Side-chain replacements in a nanobody modelled against an ArnR1-like protein

The starting design was a 115-residue nanobody that sat against a largely helical surface of an archaeal ArnR1-like winged helix-turn-helix domain-containing protein. All structures and binding effects described here were computed, and none was tested by experiment.

Target sequence: MMTDWDNISFIVRNKNRRAVFEALENPKTPTNLSEELKINIGFVSNLLIELQERKMIECLSPNEKRNRFYKVTKEGKKIKQLIKKQLFK

Starting nanobody: QVQLQESGGGLVQPGGSLRLSCAASGSDLKNYFNGWYRQPPGKQREWVATILNKKGTDYADSVKGRFAISRDNAKNTVYLQMNDLKPEDTAVYYCNAFYGFRDSWGQGTQVTVSS

Modelled complex:
């Protein structure tokens, strides 16, 4: 089972992963994220797969092949808050 | 904004050890996630280790058991102890401080492992 620390470390250690995770304050597509963050869309797609596998994000339209929106899950919001609170202790 | 300066790099033979230091000014490192990253010749910068606190550390698989990250809050300094060095550890090593989804980086220190 993944601990909170495991998920925090996973996100923090990769600059682009933390940028994608932060940018998902609202649901966005891989294209939205690629354009906003100036990150190659293929690399964005891989980061989204990794975050989804950890249940940090979820796809709102799992049956769509294009324009799939992703959002941060309840667990992902918890992890985001822990990242912020740990830096303020 | 925190400012970071790495030191302790150099030339070492395989099997040798080095300790890198990252001294911080402008803010206390205890309020940050701190990390070490490295850029091997001709390759992209890659993650090496992260520390939040004494119990919150993590390492890349390639360095587990050989490298240890630590932080001395009184000296406002993060360390990377590197043991059993290998030629593939040759890289410029960068210190990182992460706060509020923003990064601060040092200038880097060269580590060369050569027989």
């Amino acid at each position: 089972m993944m601990t909170d620390w495991d998920n925090i470390s996973f996100i923090v250690r990769n600059k682009n992963r933390r940028a994608v995770f932060e940018a998902l304050e609202n649901p966005k597509t891989p294209t939205n994220l690629s354009e906003e963050l100036k990150i190659n869309i293929g690399f964005v797609s891989n980061l989204l797969i990794e975050l989804q596998e950890r249940k940090m994000i979820e796809c709102l339209s799992p049956n769509e092949k294009r324009n799939r929106f992703y959002k941060v899950t309840k667990e992902g919001k918890k992890i985001k808050q822990l990242i912020k609170k740990q830096l303020f202790k | 904004q925190v400012q970071l300066q790495e030191s302790g790099g150099g030339l070492v033979q395989p099997g040798g050890s080095l300790r890198l230091s990252c001294a911080a000014s402008g803010s206390d490192l205890k309020n940050y996630f701190n990390g070490w990253y490295r850029q091997p010749p001709g390759k992209q910068r890659e993650w090496v280790a992260t520390i939040l606190n004494k119990k919150g550390t993590d390492y890349a698989d390639s360095v587990k058991g050989r490298f240890a990250i630590s932080r001395d809050n009184a000296k406002n300094t993060v360390y990377l102890q590197m043991n059993d060095l290998k030629p593939e550890d040759t890289a410029v090593y960068y210190c990182n401080a992460f706060y509020g989804f923003r990064d601060s980086w040092g200038q880097g220190t060269q580590v060369t492992v050569s027989s």

Residues were numbered sequentially along each chain, without an antibody scheme. In the binder's CDR1, F33 lay among target I8, V12, I83, Q86 and L87. In CDR2, L52 and T57 met target W5, while D58 formed a hydrogen bond with S9 and a salt bridge with R13, a target residue also held by framework Y37 and W47. In CDR3, F98, Y99 and F101 spread over a surface that included target V12, R18 and F88, and D103 paired with R18. This design served as the initial baseline.

The first mutant combined F to N at position 33, F to H at position 98 and F to L at position 101, and predicted affinity fell. It could not be placed reliably on the target. Three phenylalanines had given up their packing at once, so lost hydrophobic contact was a plausible cause, though no single replacement could be blamed.

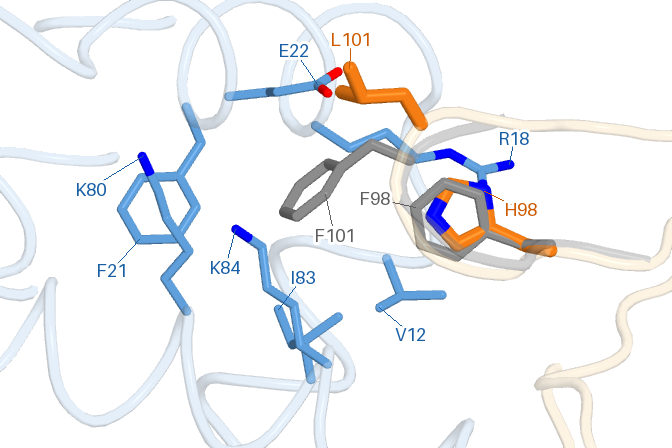
F to L at 101 and F to H at 98, overlaid on the baseline pose near target V12, R18 and I83, with old side chains gray, new ones orange and target residues blue. Throughout, dashed lines are the polar contacts of just the one model drawn; a bond that most other predictions lack is treated as absent in the text.

Replacing D with E at position 103 reduced predicted binding. The aspartate had formed a salt bridge with target R18, whereas the mutant had no dependable pose. Since the charge was conserved, the extra methylene may have suited this version of CDR3 poorly.

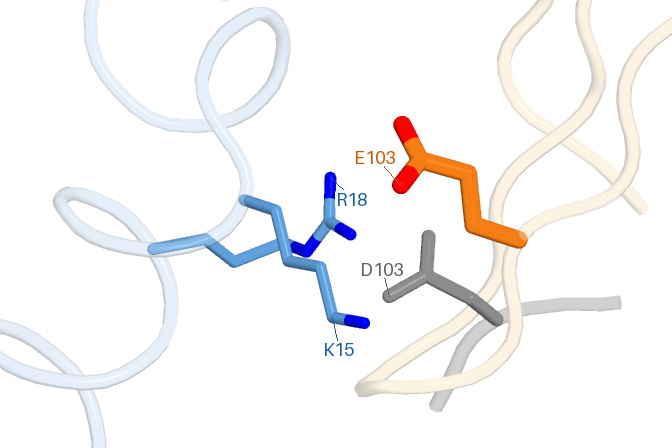
D to E at 103, beside target K15 and R18.

With G to N at position 56, in CDR2, computed binding went up. Glycine had only grazed target W5, but asparagine rested against both W5 and F88, presumably filling space that had been left empty. This mutant became the baseline.

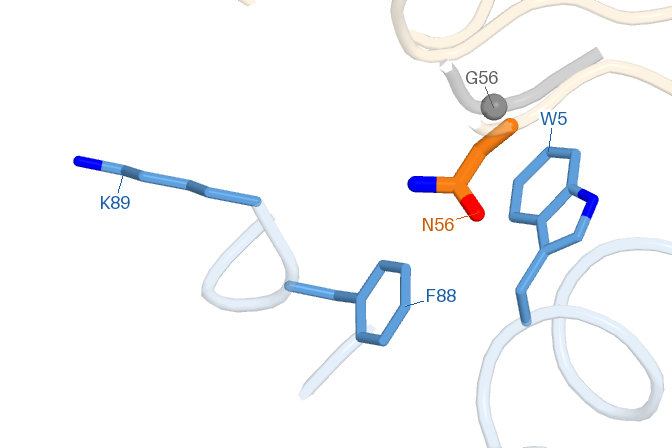
G to N at 56, with target W5, F88 and K89.

With F to L at positions 33 and 98 and G to L at position 100, the modelled hold on the target loosened. Position 33 lost target I8, I83 and Q86 while gaining L87, and position 98 also lost I83. Binder L100 and Y99 both reached target F88, but this apparently did not make up for the two missing rings.

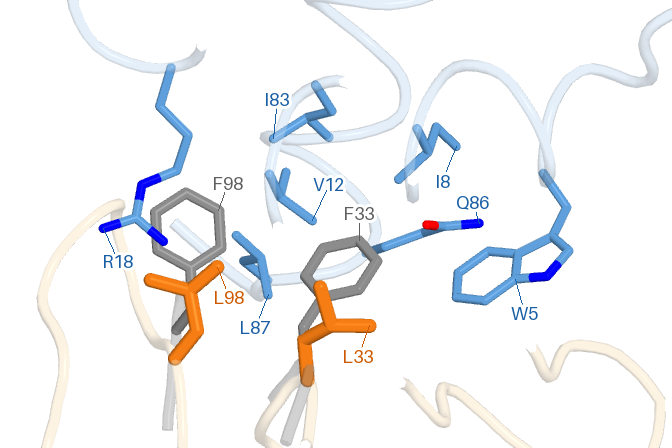
F to L at 33 and 98, among target I8, V12, R18 and I83.

When T to D at position 50, F to Y at position 101 and D to G at position 103 were introduced, predicted affinity fell sharply, and no trustworthy pose emerged. The replacements put a charge in CDR2 near target W5 and R13, added a hydroxyl to a well-packed ring and removed the acid paired with R18. Any of these could have contributed.

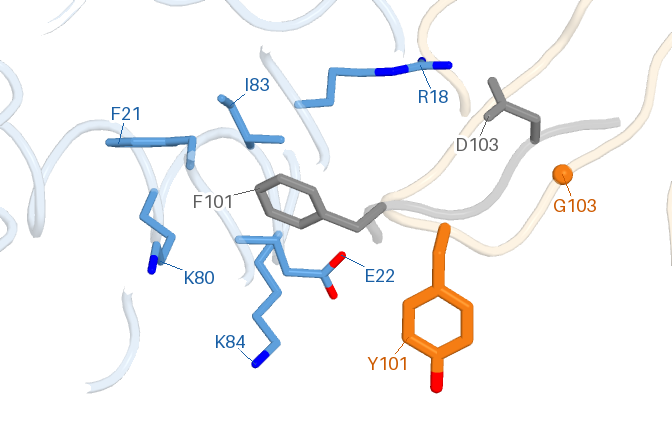
F to Y at 101 and D to G at 103, overlaid on the baseline pose near target R18, E22 and I83.

Combining N to T at position 31 with D to Y at positions 58 and 103 greatly reduced expected binding. In the baseline, N31 in CDR1 had made a backbone hydrogen bond with target Q86, and the aspartates had paired with R13 and R18. Losing both salt bridges may have been costly, but the mutant's placement was too uncertain to show this.

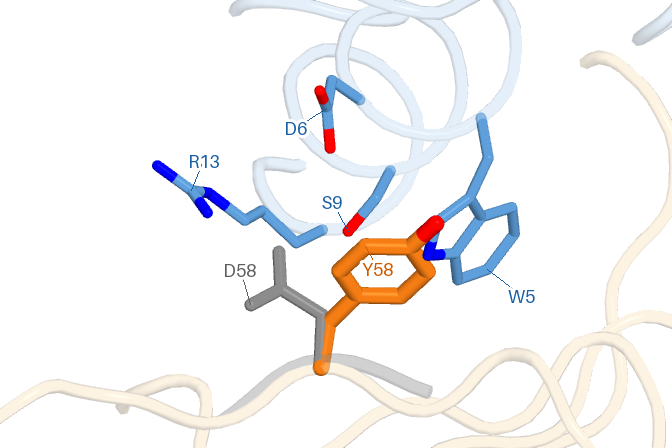
D to Y at 58, overlaid on the baseline pose near target W5, S9 and R13.

With F to I at position 98, Y to R at position 99 and D to E at position 103, predicted binding went up. I98 kept target V12 and R18 but lost I83, and R99 merely brushed F88 where tyrosine had leaned on Q86. E103 formed salt bridges with both K15 and R18 of the target. Because the same glutamate had been unfavorable alone in the starting design, its value seemed to depend on its surroundings. All three replacements entered the baseline.

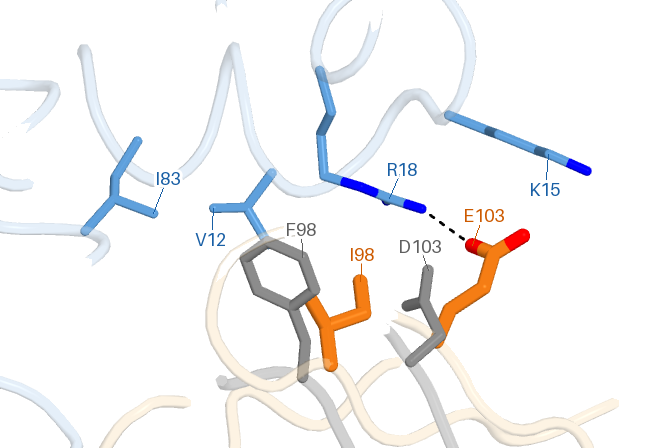
F to I at 98 and D to E at 103, with target V12, K15 and R18.

With N to S at position 53, the modelled hold was essentially unchanged. Neither side chain at this CDR2 position made lasting contact with the target, which probably explained the indifference. The baseline kept N53.

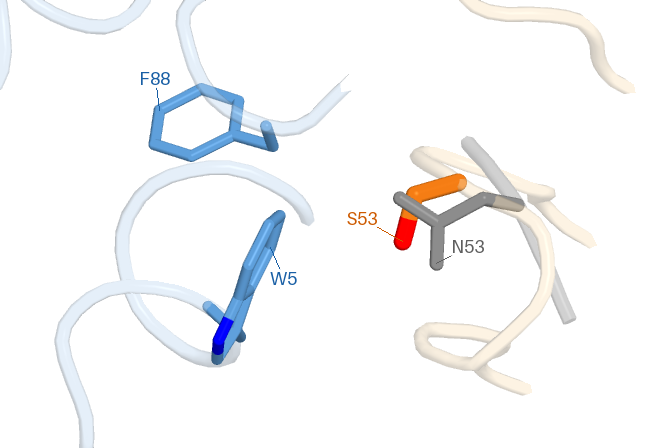
N to S at 53, with target W5 and F88.

When the binder received N to L at position 56, D to H at position 58 and F to Q at position 101, computed affinity fell. L56 still lay on target W5. H58 made hydrogen bonds to S9 and R13 but lacked the salt bridge, and Q101 scarcely reached E22, where phenylalanine had covered both R18 and E22. The lost charge pair and the lost packing were both reasonable explanations.

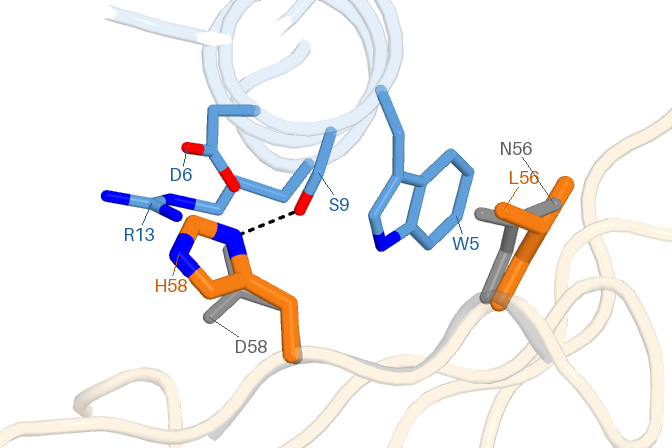
D to H at 58 and N to L at 56, near target W5, S9 and R13.

Replacing E with Y at position 103 greatly boosted predicted binding. Tyrosine gave up the salt bridges to target K15 and R18, but stayed against K15 and formed a hydrogen bond with the backbone of V12. Its rigid ring probably lay along the lysine's aliphatic stem while holding the hydroxyl within reach of the main chain. Y103 was carried forward, although it had appeared earlier within an unfavorable triple mutant, a reminder that a combined result says little about each part.

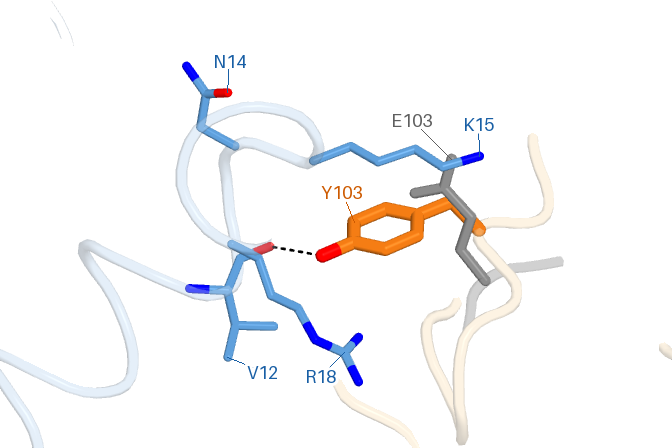
E to Y at 103, with target V12, K15 and R18.

With Y to N at position 103, expected binding went down steeply. Asparagine kept no stable contact with the target. Although capable of hydrogen bonding, it was probably too short to reach V12 or cover K15.

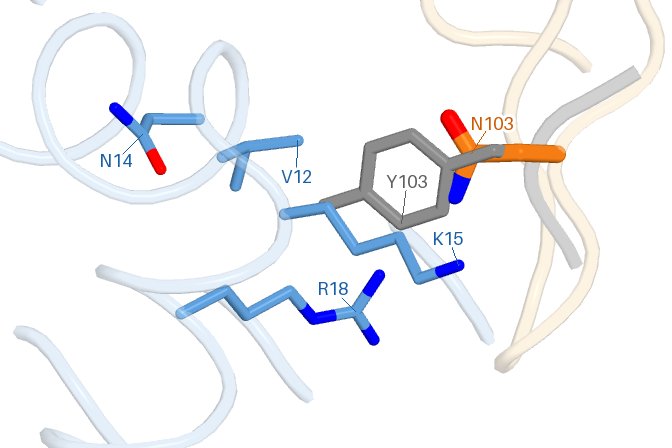
Y to N at 103, with target V12, N14 and K15.

With N to W at position 56, the modelled hold loosened. Tryptophan met target W5 just as asparagine had, but binder D58 lost its own contact with W5, and Y103 gained a hydrogen bond to target R18. The bulky indole may have disturbed the fit of CDR2 without finding a new partner.

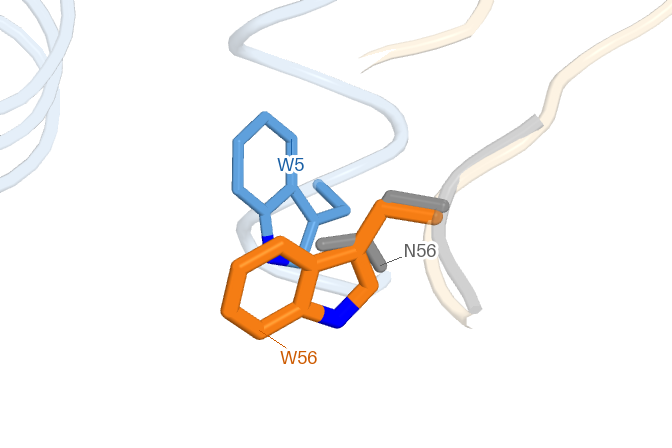
N to W at 56, beside target W5.

When L to Y at position 52 was introduced, predicted affinity fell sharply. Leucine had spanned target W5 and Q86, whereas tyrosine touched W5 and S9, and binder D58 again came away from W5. This suggested that the CDR2 residues around W5 had little room for another ring.

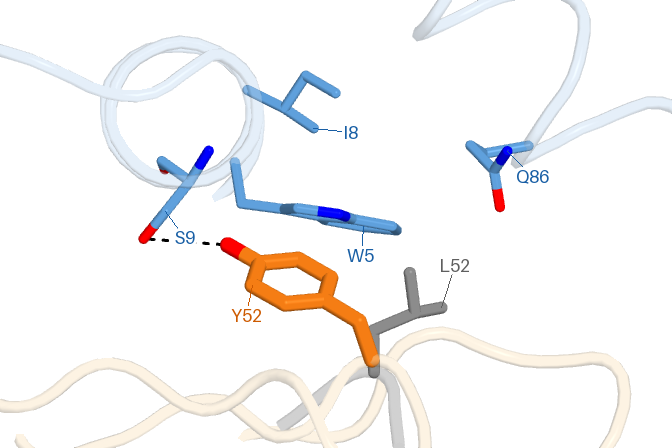
L to Y at 52, among target W5, S9 and Q86.

Together, N to T at position 31, I to M at position 98 and Y to L at position 103 greatly reduced computed binding. Position 31 remained marginal, and M98 kept target V12 but lost L87. L103 could not make the side-chain hydrogen bond to V12 and only skimmed K15. The earlier asparagine mutant made the loss of tyrosine a likely contributor, though its share was not isolated here.

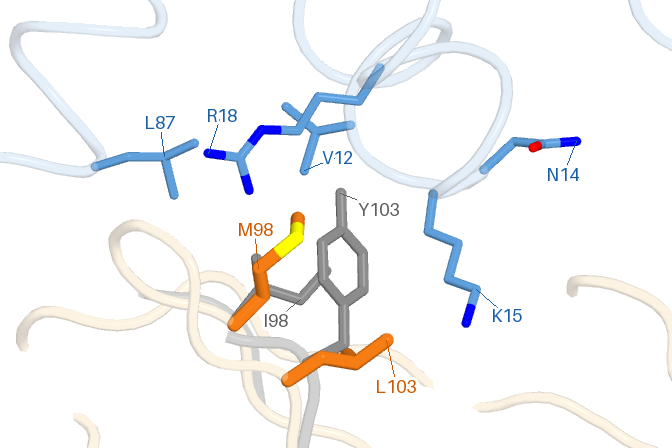
I to M at 98 and Y to L at 103, with target V12, K15 and L87.

With F to Y at position 33, predicted binding went down by a large margin. The ring kept target W5, V12 and L87 but lost I8. A hydroxyl is costly to bury without a partner, and it may have kept the ring from settling into this nonpolar patch.

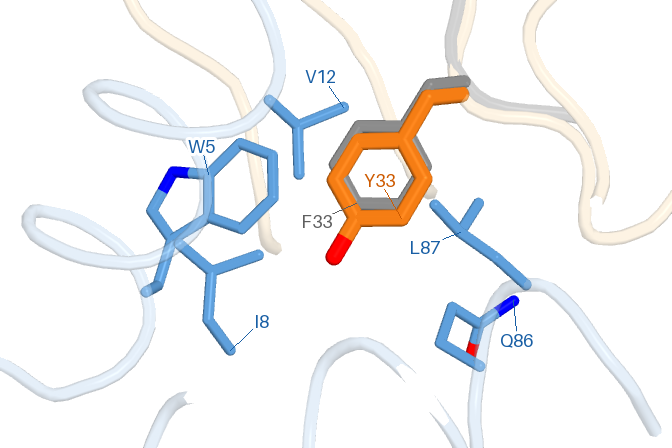
F to Y at 33, among target W5, I8, V12 and L87.

With Y to H at position 103, the modelled hold loosened greatly. Histidine still lay against target K15 but made no bond to the V12 backbone, and new contacts from binder F101 to target R18 and E22 did not compensate. An aromatic ring alone therefore seemed insufficient.

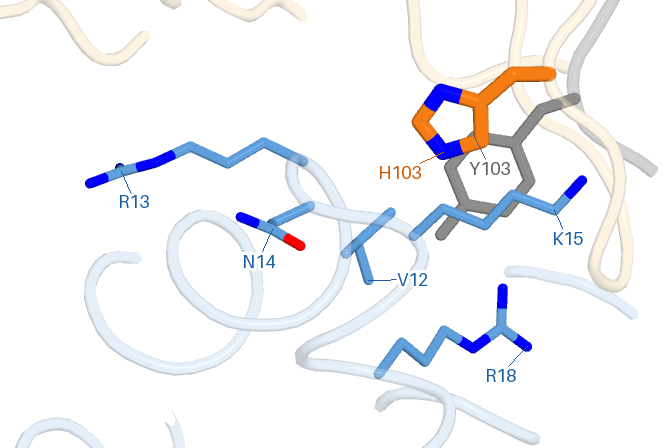
Y to H at 103, with target V12, K15 and R18.

When Y to D at position 103 restored the original residue, predicted affinity fell. The salt bridge to target R18 returned in place of the V12 and K15 contacts, and the pose shifted, with binder F33 trading target L87 for I83 and L52 leaving Q86. The recovered charge pair may explain why aspartate cost less than asparagine or histidine.

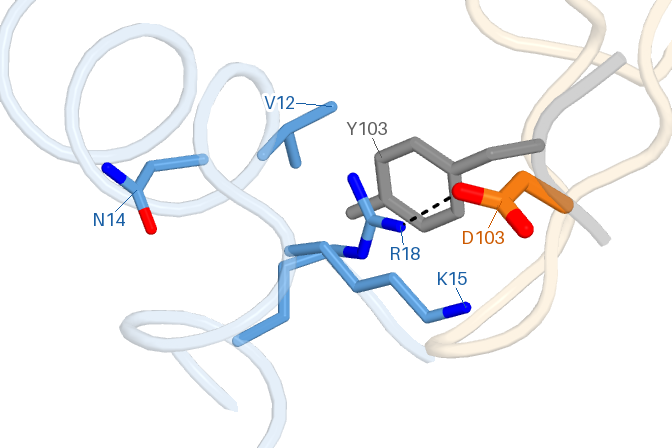
Y to D at 103, with target V12, K15 and R18.

The best design overall carried G to N at position 56, F to I at position 98, Y to R at position 99 and D to Y at position 103. Its interface was modelled with confidence, and it was predicted to bind far better than the start.

Final nanobody: QVQLQESGGGLVQPGGSLRLSCAASGSDLKNYFNGWYRQPPGKQREWVATILNKKNTDYADSVKGRFAISRDNAKNTVYLQMNDLKPEDTAVYYCNAIRGFRYSWGQGTQVTVSS

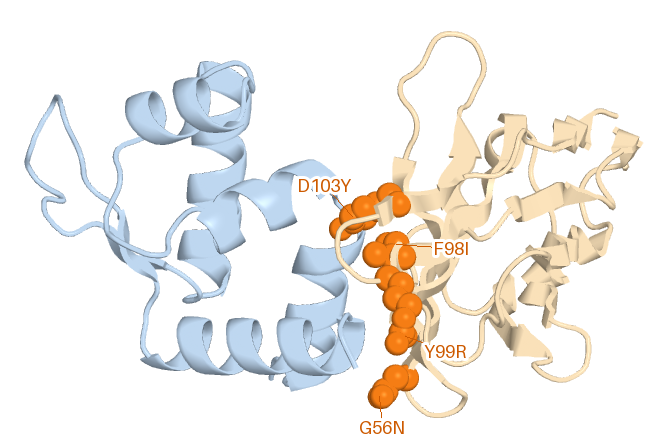
The final complex, with the target pale blue, the binder pale orange and the side chains that differ from the start as orange spheres.

Taken together, the predictions favored a binder that covered the target's nonpolar patch of W5, I8, V12 and L87 with closely fitting side chains: phenylalanine at position 33, leucine at 52 and, in the best design, isoleucine at 98. Beside target W5, a modest asparagine at 56 was preferred to glycine or tryptophan. Target S9 and R13 were served by binder D58, supported at R13 by framework Y37 and W47, although D58 was only ever replaced in combination. At 103 the predictions favored tyrosine, which could both lie against target K15 and reach the V12 backbone, over the acids that the nearby positive charges might have suggested. They disfavored a hydroxyl on the ring at 33, bulky aromatics at 52 and 56, shorter side chains at 103, and the removal of several interface rings or salt bridges at once.